User: The target is a carbohydrate-binding protein from Bacteroidota, possibly one domain of it. Its sequence is: MSGVQTENCSEGGLNVGWIDAGDWMAYNSINFPASGTYRIEYRVASISGATLSSDLNSGSIQLGQVTIPATGGWQNWTTVSQTVTINAGTYNFGIYAVTGGWNINWFKIYQ
The starting binder is a nanobody, numbered like the target straight along its chain: EVQLVESGGGLVQPGGSLRLSCAASGYSISLLVTGWYRQAPGKGREFVAAIFISGSTLYADSVKGRFTISRDNSKNTVYLQMNSLRAEDTAVYYCAASKRGEGYRSYWGQGTQVTVSS

Co-folded model of the target and the binder:
Amino acid sequence: MSGVQTENCSEGGLNVGWIDAGDWMAYNSINFPASGTYRIEYRVASISGATLSSDLNSGSIQLGQVTIPATGGWQNWTTVSQTVTINAGTYNFGIYAVTGGWNINWFKIYQ
Amino acid sequence: EVQLVESGGGLVQPGGSLRLSCAASGYSISLLVTGWYRQAPGKGREFVAAIFISGSTLYADSVKGRFTISRDNSKNTVYLQMNSLRAEDTAVYYCAASKRGEGYRSYWGQGTQVTVSS
């Protein structure tokens, strides 16, 4: 991930720390090989809780909002998810910080 | 470097309307995800609305149906049309924007005061 702040992670990954309101992270060339239902998981931490919104192609497709619960610590990771229907294709995947005050360790997309 | 300047705030009666402007310089607004946030005295900063590069929009539930975010690329400006204003809409309103790609840093304006009172 270029241009994001990272820190050592208790789960062995590199996380994106200090996500503030209005931040928007875009990941190029994410392939969805078949049309259908996908589950997107986000490994996140937030002392007070937060909200993210995900999108494809810089907002052309809005995937919805996901609530991040208060986990009590910056590395107290939990997994939150959303279920979405996506047509097959390759997209830029975006994560928008509707509110700030959270970290993300990873996201994973399952079919 | 992206710079954002809000304007259009003021004093308005309940039920009234205002249009806020967020003028950008140093970067094209057409390449930014731009949002409006507000902060009332003694409260935390609250999301109001956002417009994505594609033109798609998000709204906080508290403002849906009353506020409209829009963008004029020729003026490099994002707007917030605020209708049916209520006392609880009183706050300093800020615009914030992020570039595509890295997405880790938002740029913020200095804010414009909106006061709704009789």
Everything said here about structure or binding is computed, not measured.
In the first trial, does the Ser54Arg variant show enhanced predicted affinity over the starting design?

Reply: No, it is predicted to be greatly diminished, so Ser54 stays. This residue sits in CDR2, where it pairs backbone to backbone with the target's Ser58 and its side chain hydrogen-bonds to the backbone of Ser58, Gly59 and Ser60. With arginine, the model finds no reliable placement, so there are no new contacts to read. The likely problem is size: a long side chain replaces a small one that lies close against the target.

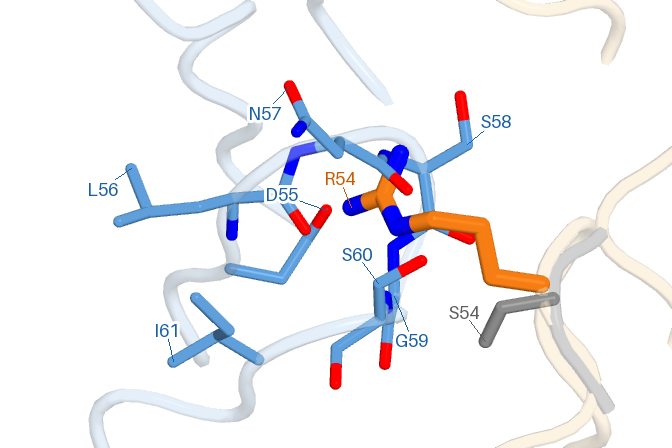
Binder substitution Ser54Arg near target residues Asp55, Ser58, Gly59 and Ser60, with the old side chain gray, the new one orange and the target blue, laid onto the earlier design's pose. The close-ups each come from a single predicted structure, whose polar contacts are dashed; some don't hold up in repeat predictions, and the text doesn't count them.

User: I wonder if you could help me understand the effect of Arg100Tyr/Ser106Arg, two CDR3 substitutions, on how well the binder is predicted to recognise the target.

Reply: Predicted recognition improves, and both substitutions carry forward into the current lead. Arg100 packed on the target's Trp24 and hydrogen-bonded to Asn28; Tyr100 packs on Trp24, Ala26, Ser58 and Asn92. Ser106 had hydrogen bonds to Asp23 and to the backbone of Ala21, which Arg106 replaces with salt bridges to Asp20 and Asp23. A broad aromatic ring and a positive charge each plausibly suit their surroundings, but the trial cannot say which matters more.

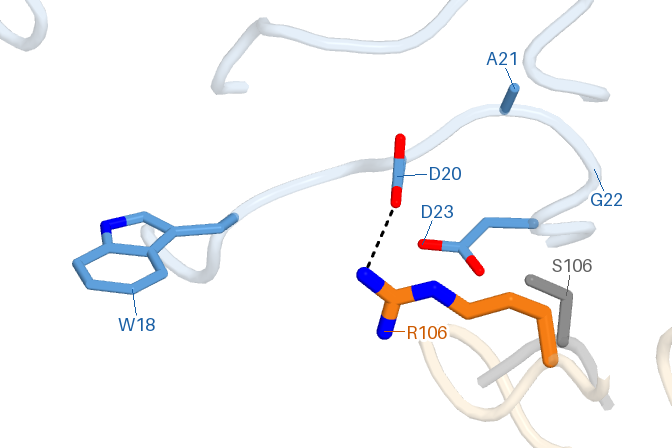
Binder substitution Ser106Arg beside target residues Asp20, Ala21, Gly22 and Asp23.

User: Next come Gly103Gln/Arg106Tyr, also in CDR3. Does this variant hold on to the target more tightly in the predictions?

Reply: Seemingly not; its predicted grip loosens greatly, and the current lead keeps Gly103 and Arg106. Gly103 had paired backbone to backbone with the target's Trp24, while Gln103 only grazes Met25. Tyr106 still packs on Asp20 and hydrogen-bonds to it, but the salt bridges to Asp20 and Asp23 are gone. Losing a positive charge beside two acids may contribute, though the two substitutions cannot be separated.

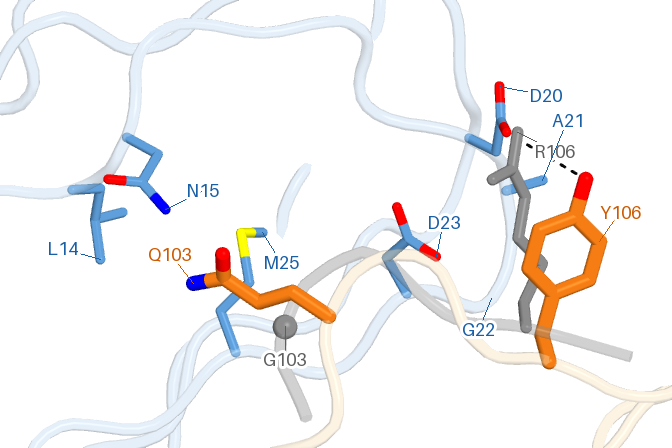
Binder substitutions Gly103Gln and Arg106Tyr near target residues Asn15, Asp20, Asp23 and Met25.

User: Does the Val33Leu/Ser54Gly/Tyr104Phe/Arg106Ser variant show enhanced predicted affinity over the current lead?

Reply: Yes, it is predicted to be enhanced, and all four substitutions carry forward. Leu33, in CDR1, packs on the target's Trp24 and Tyr96 just as Val33 did. Gly54 keeps the backbone pairing with Ser58 but gives up the serine side chain's hydrogen bonds. Phe104, in CDR3, leaves Asn15 and packs on Val16, Ile19, Asp23 and Met25. Ser106 trades salt bridges for hydrogen bonds to Asp23 from both its backbone and its side chain. Phenylalanine's nonpolar ring may suit Val16, Ile19 and Met25, but the gain belongs to the set.

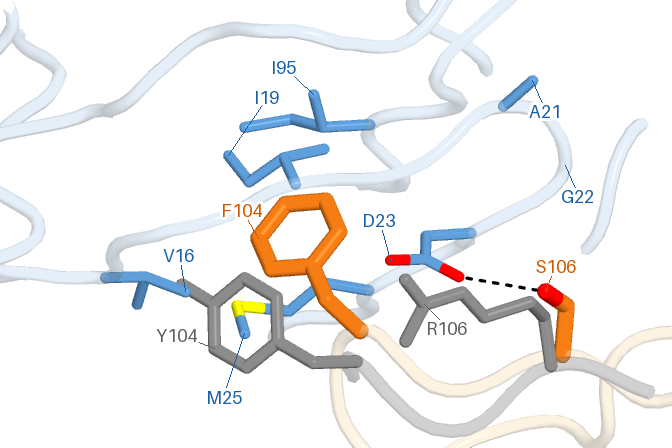
Binder substitutions Tyr104Phe and Arg106Ser near target residues Val16, Ile19, Asp23 and Met25.

User: I wonder if you could help me understand the effect of Phe52Ile/Gly54Arg/Tyr100Trp/Arg105Asn on predicted recognition of the target.

Reply: Predicted recognition suffers badly, and none of the four is kept. In the current lead, Phe52 in CDR2 packs on the target's Trp24, Asp55, Ser58, Gly59, Gln62 and Tyr96. Tyr100 packs on Trp24, Ala26 and Asn92 and hydrogen-bonds to Asn28 and Asn92, while Arg105 merely grazes Asp23. The variant has no dependable modelled pose, so its contacts cannot be compared. Isoleucine's smaller, non-aromatic side chain and arginine's bulk at 54 are both plausible problems, but neither is isolated.

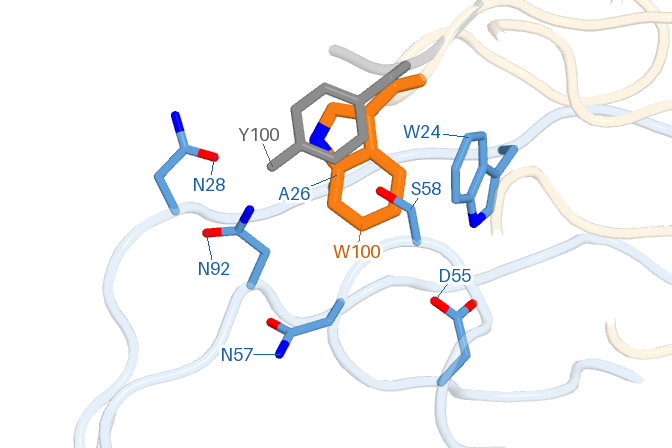
Binder substitution Tyr100Trp near target residues Trp24, Ala26, Asn28 and Asn92, laid onto the earlier design's pose.

User: With Lys99Arg/Ser106Glu in CDR3, does the variant hold on to the target more tightly in the predictions?

Reply: Seemingly not; its predicted grip loosens greatly, so Lys99 and Ser106 remain. Residue 99 makes only slight contact with the target's Trp24 either way, and its positive charge is preserved. At 106, serine's hydrogen bonds to Asp23 disappear, and glutamate places a negative charge close to Asp20 and Asp23. Repulsion between like charges is a likely reason.

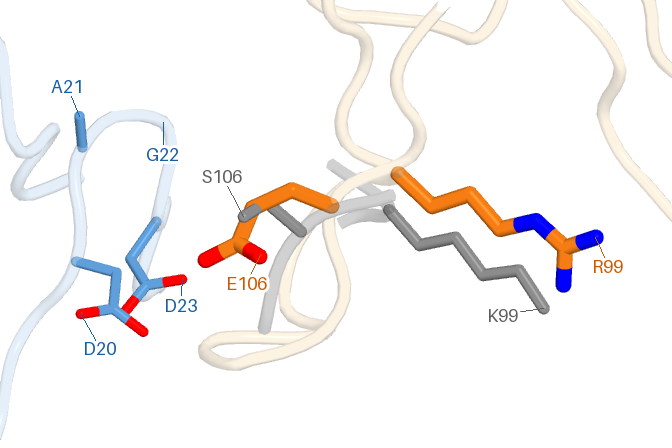
Binder substitutions Lys99Arg and Ser106Glu near target residues Asp20, Ala21, Gly22 and Asp23.

User: Does the Ala50Phe/Phe104Ile variant show enhanced predicted affinity over the current lead?

Reply: No, it is predicted to be greatly diminished, and the current lead is unchanged. Ala50, in CDR2, packs on the target's Tyr96; Phe104 packs on Val16, Ile19, Asp23 and Met25. The model cannot place the variant with confidence. Phenylalanine may be too bulky at 50, and isoleucine removes an aromatic ring at 104, but this pair does not show which change does the harm.

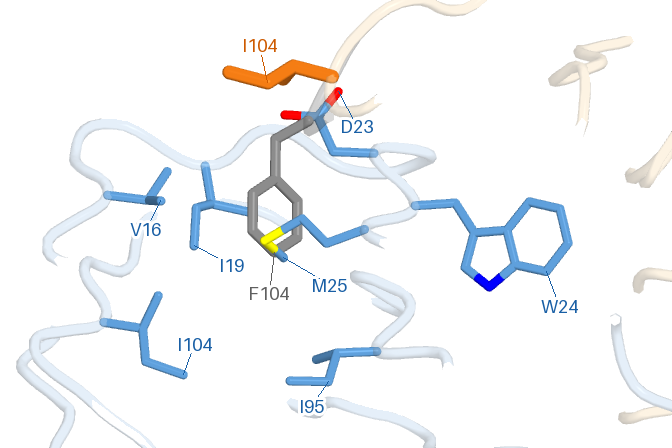
Binder substitution Phe104Ile near target residues Val16, Ile19, Asp23 and Met25.

User: I wonder if you could help me understand the effect of Ser106Leu, on its own, on predicted recognition of the target.

Reply: Predicted recognition suffers, plainly though not drastically, and Ser106 stays. Its hydrogen bonds to the target's Asp23 are lost, and Leu106 packs on Gly22 instead. Nearby, the framework residue Tyr37 loses a hydrogen bond to the backbone of Ala97, and Trp108 no longer packs on Ala21. A nonpolar side chain is probably a poor partner for a charged aspartate, and here no other substitution shares the blame.

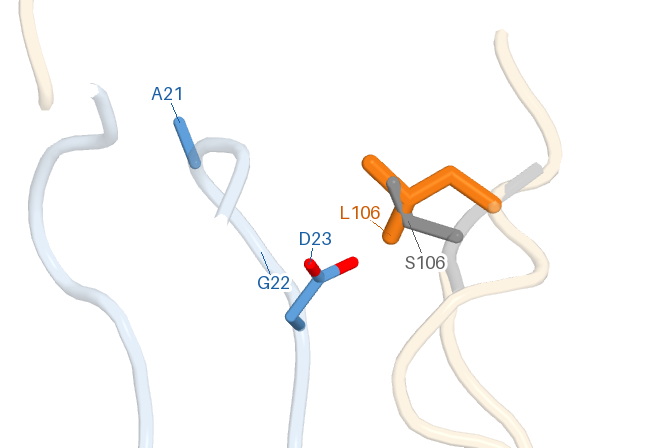
Binder substitution Ser106Leu beside target residues Ala21, Gly22 and Asp23.

User: Now Leu33Ser/Gly54Asn, one substitution in CDR1 and one in CDR2. Does this variant hold on to the target more tightly in the predictions?

Reply: Seemingly not; its predicted grip loosens greatly, and both old residues stay. Leu33 packs on the target's Trp24 and Tyr96, and Gly54 pairs with Ser58 through its backbone. No trustworthy pose emerges for the variant. Serine is smaller and more polar than leucine, which may suit the two aromatic rings less well, but asparagine's added bulk at 54 could matter too.

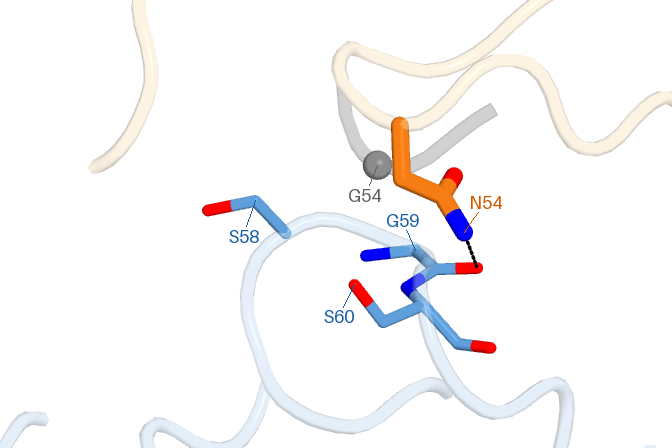
Binder substitution Gly54Asn near target residues Ser58, Gly59 and Ser60.

User: Does the Gly54Ser/Ser98Gly variant show enhanced predicted affinity over the current lead?

Reply: No, it is predicted to be greatly diminished; Gly54 and Ser98 are retained. Ser54 recovers side-chain hydrogen bonds to the backbone of the target's Ser58, Gly59 and Ser60. Ser98, in CDR3, had hydrogen-bonded to Gly22's backbone and packed on Trp24, whereas Gly98 only brushes both. Phe52 also stops packing on Tyr96, and Ser56 loses its backbone pairing with Gly59. Glycine has no side chain to replace serine's hydrogen bond, a plausible part of the loss, though the pair leaves the blame shared.

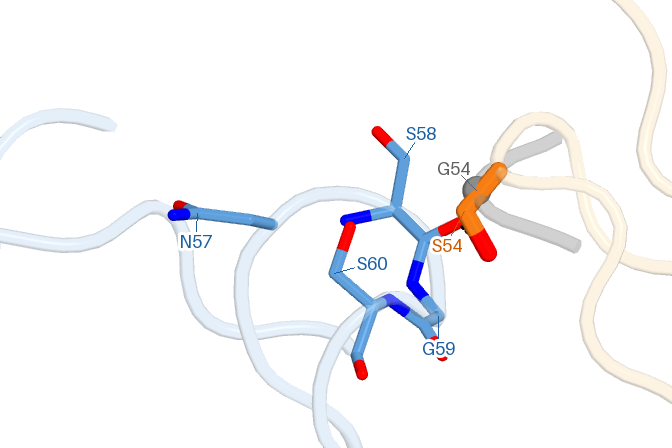
Binder substitution Gly54Ser near target residues Asn57, Ser58, Gly59 and Ser60.

User: I wonder if you could help me understand the effect of Phe52Leu/Gly101Ile on predicted recognition of the target.

Reply: Predicted recognition suffers badly, and neither substitution is adopted. Phe52 packs on a wide patch of the target that includes Trp24, Gln62 and Tyr96; Gly101, in CDR3, just touches Ala26. Again the model offers no firm pose. Leucine is nonpolar but lacks phenylalanine's aromatic ring, which may matter beside Trp24 and Tyr96. The bulk added at 101 is an equally open explanation.

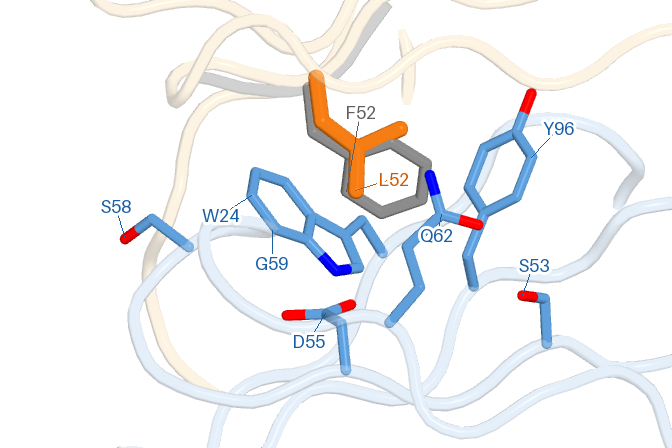
Binder substitution Phe52Leu near target residues Trp24, Asp55, Ser58, Gln62 and Tyr96.

User: Gly54Ser returns with a different partner, as Gly54Ser/Gly103Ser. Does this variant hold on to the target more tightly in the predictions?

Reply: Seemingly not; its predicted grip stays similar, so the current lead keeps both glycines. Ser54 again gains side-chain hydrogen bonds to the backbone of the target's Ser58, Gly59 and Ser60. Residue 103 makes only marginal contact with Trp24 and Met25 before and after. Against those gains, Phe52 loses its packing on Gln62 and Tyr96, and Ile53 loses its backbone pairing with Ser58. The gains and losses may roughly cancel.

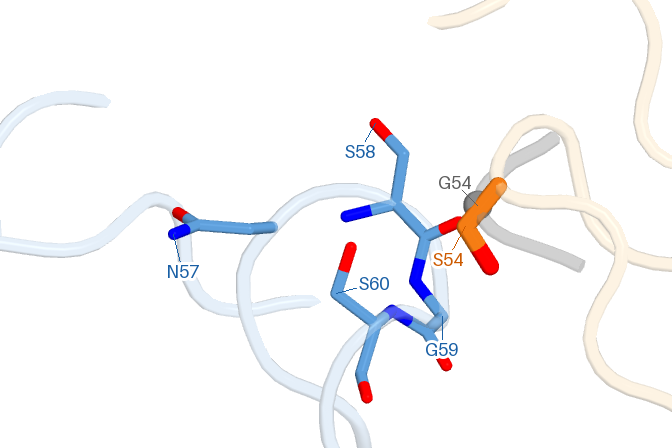
Binder substitution Gly54Ser, from the variant that also carries Gly103Ser, near target residues Ser58, Gly59 and Ser60.

User: Does the Glu102Pro variant, a single substitution in CDR3, show enhanced predicted affinity over the current lead?

Reply: Yes, it is predicted to be enhanced, and Pro102 carries forward. Neither glutamate nor proline makes a steady contact with the target, so any benefit is indirect. Nearby, Phe104 gains a backbone pairing with the target's Trp24, and Arg105 gains a hydrogen bond to Trp18's backbone and a salt bridge to Asp20. Proline is more rigid than most residues and may favour a helpful loop shape, but the contacts do not prove it.

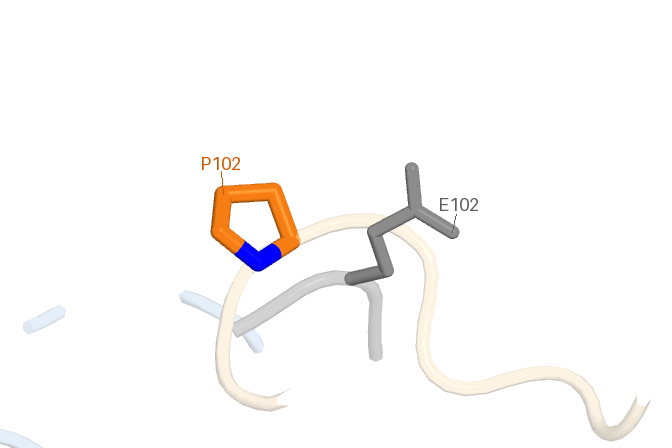
Binder substitution Glu102Pro, with no target residue close enough to be drawn.

User: I wonder if you could help me understand the effect of Ile53Val/Gly55Phe/Ser98Tyr/Tyr100Ser on predicted recognition of the target.

Reply: Predicted recognition suffers badly, and all four are dropped. In CDR2, Ile53 packs on the target's Trp24 and Ser58 and pairs with Ser58's backbone, while Gly55 lightly touches Gly59. Ser98 and Tyr100 both pack on Trp24, with hydrogen bonds to Gly22's backbone and to Asn28 and Asn92 respectively. The variant lacks a credible modelled pose. Two small residues become bulky and one aromatic residue becomes small, any of which could contribute.

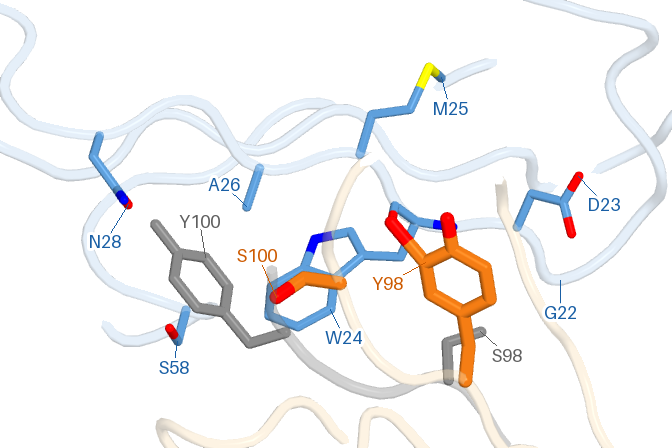
Binder substitutions Ser98Tyr and Tyr100Ser near target residues Gly22, Trp24, Ala26 and Asn28.

User: Ser98Gly now stands alone. Does this variant hold on to the target more tightly in the predictions?

Reply: Seemingly not; its predicted grip loosens, a plain loss rather than a large one, and Ser98 stays. The side chain's hydrogen bond to the backbone of the target's Gly22 vanishes, and packing on Trp24 shrinks to a light touch. With nothing else altered, the missing small polar side chain is the likeliest reason.

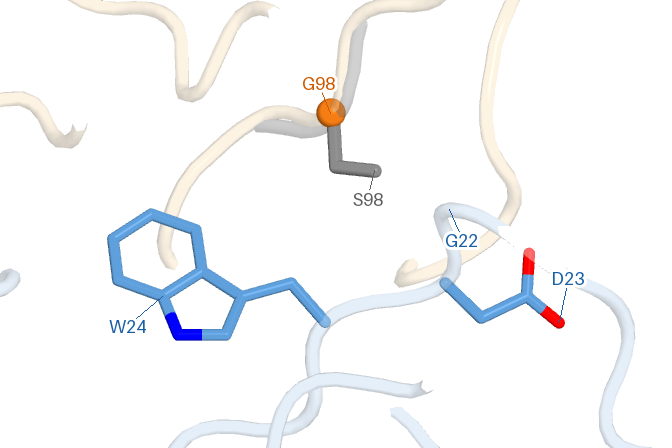
Binder substitution Ser98Gly near target residues Gly22, Asp23 and Trp24.

User: Does the Gly54Gln/Ser98Leu/Phe104Ser/Arg105Ser variant show enhanced predicted affinity over the current lead?

Reply: No, it is predicted to be greatly diminished, and nothing is carried forward. Phe104 packs on the target's Asp23 and Met25 and pairs with Trp24's backbone; Arg105 forms salt bridges with Asp20 and Asp23 and hydrogen-bonds to Trp18's backbone. The variant's placement is too uncertain to compare. Serine at 105 cannot supply arginine's positive charge, a plausible cost, but four substitutions at once leave the main cause unknown.

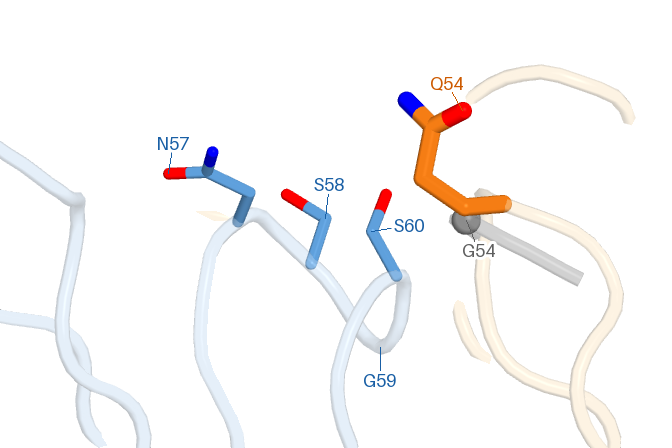
Binder substitution Gly54Gln near target residues Asn57, Ser58, Gly59 and Ser60.

User: I wonder if you could help me understand the effect of Ser98Ala/Lys99Ile/Tyr100Arg/Ser106Ala, all in CDR3, on predicted recognition of the target.

Reply: Predicted recognition suffers, and the current lead stands. Arg100 keeps nearly all of Tyr100's contacts and adds a hydrogen bond to the target's Ser58; residue 99 still only skims Trp24. Ala98 loses the hydrogen bond to Gly22's backbone. Ala106 keeps its own backbone's hydrogen bond to Asp23 but loses those made by serine's side chain to Asp23 and Ala21's backbone. Alanine's inability to make side-chain hydrogen bonds may explain part of the loss.

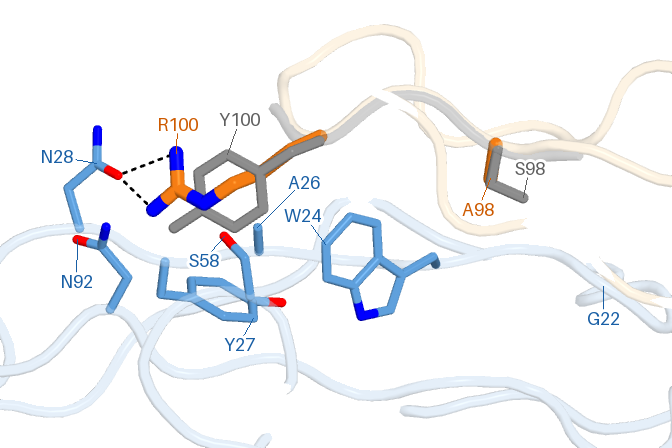
Binder substitutions Ser98Ala and Tyr100Arg near target residues Gly22, Trp24, Asn28 and Asn92.

User: With Ser56Gly/Leu58Gln in CDR2 and Tyr100Gln/Phe104Tyr in CDR3, does the variant hold on to the target more tightly in the predictions?

Reply: Seemingly not; its predicted grip loosens, and none of the four is kept. Gly56 loses serine's side-chain hydrogen bonds to the target's Gln62 and Gly59's backbone. Gln58 exchanges packing on Gln62 and Tyr96 for hydrogen bonds to Ser53, Gln62 and Gln65. Gln100 still packs on Trp24 but gives up Ala26, Asn28 and Asn92, while Tyr104 largely preserves Phe104's contacts. Losing the aromatic ring at 100 may hurt, but it is not isolated.

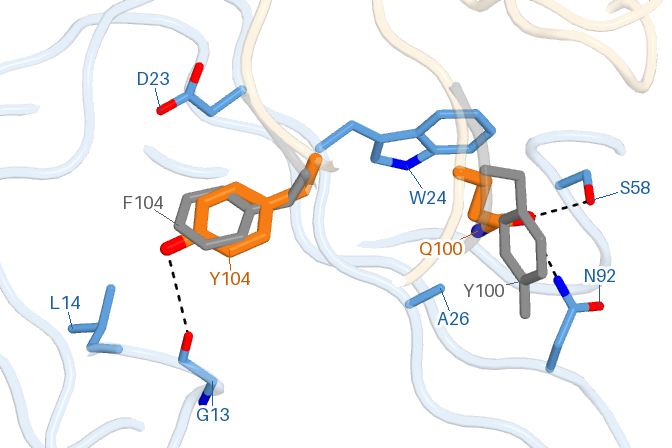
Binder substitutions Tyr100Gln and Phe104Tyr near target residues Asp23, Trp24, Ala26, Ser58 and Asn92.

User: Does the Phe52Trp variant show enhanced predicted affinity over the current lead?

Reply: No, it is predicted to be comparable, and Phe52 stays. Trp52 packs on the same target residues as Phe52 and adds a hydrogen bond to Asp55. Meanwhile, Ser56 loses its backbone pairing with Gly59, and Leu58 shifts its packing from Tyr96 to Gln65. Both side chains are large and aromatic, which probably explains why they look interchangeable here.

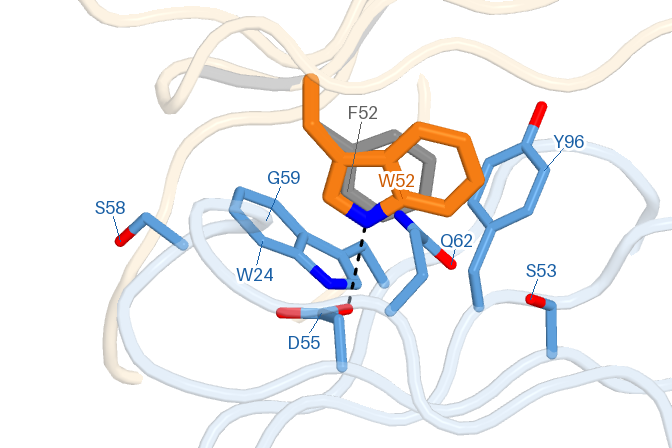
Binder substitution Phe52Trp near target residues Trp24, Asp55, Ser58, Gln62 and Tyr96.

User: Which design comes out best overall, and how does it differ from the start?

Reply: The best is the current lead established by Glu102Pro, predicted to be far better than the start. It carries Val33Leu, Ser54Gly, Arg100Tyr, Glu102Pro and Tyr104Phe; residue 106 has returned to serine. Its sequence is: EVQLVESGGGLVQPGGSLRLSCAASGYSISLLLTGWYRQAPGKGREFVAAIFIGGSTLYADSVKGRFTISRDNSKNTVYLQMNSLRAEDTAVYYCAASKYGPGFRSYWGQGTQVTVSS

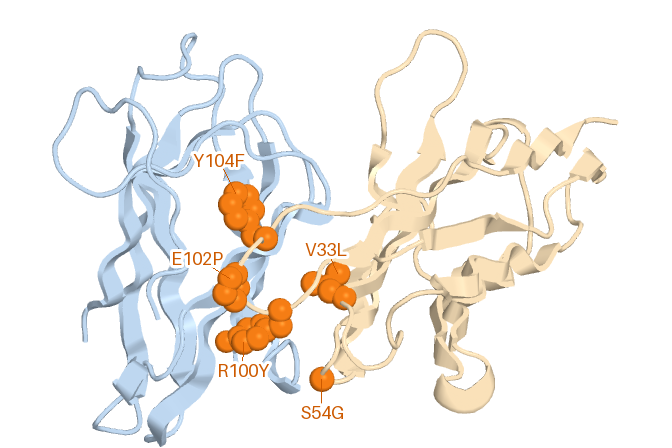
The whole final complex, with the target pale blue, the binder pale orange and the side chains that differ from the start shown as orange spheres.

User: What, then, does this target want from a binder?

Reply: The predictions favor a greasy, aromatic centre with small polar contacts around it. The target's Trp24 and Tyr96 anchor that centre. Position 52 favors a large aromatic, since phenylalanine and tryptophan score alike, while isoleucine and leucine appear only in failed combinations. Leucine or valine works at 33, and tyrosine is the best-supported choice at 100, although its alternatives were never tested alone. Phenylalanine at 104 belongs to the best design, but its separate contribution is unproven.

Near Gly22 and Asp23, small polar residues do well. Serine at 98 is directly supported, because glycine alone is predicted to be worse. Serine at 106 is predicted to beat leucine directly; arginine also appeared in an improved design, whereas glutamate's negative charge near Asp20 and Asp23 looks unwise. Arginine at 105 matches those acids, though its value was not isolated.

Keep position 54 small, beside Ser58 and Gly59: glycine and serine are both tolerated, arginine alone is predicted to be far worse, and asparagine and glutamine fare badly in combinations. Finally, look beyond direct contacts. Proline at 102 touches nothing steadily, yet is predicted to help, perhaps by shaping the loop around it.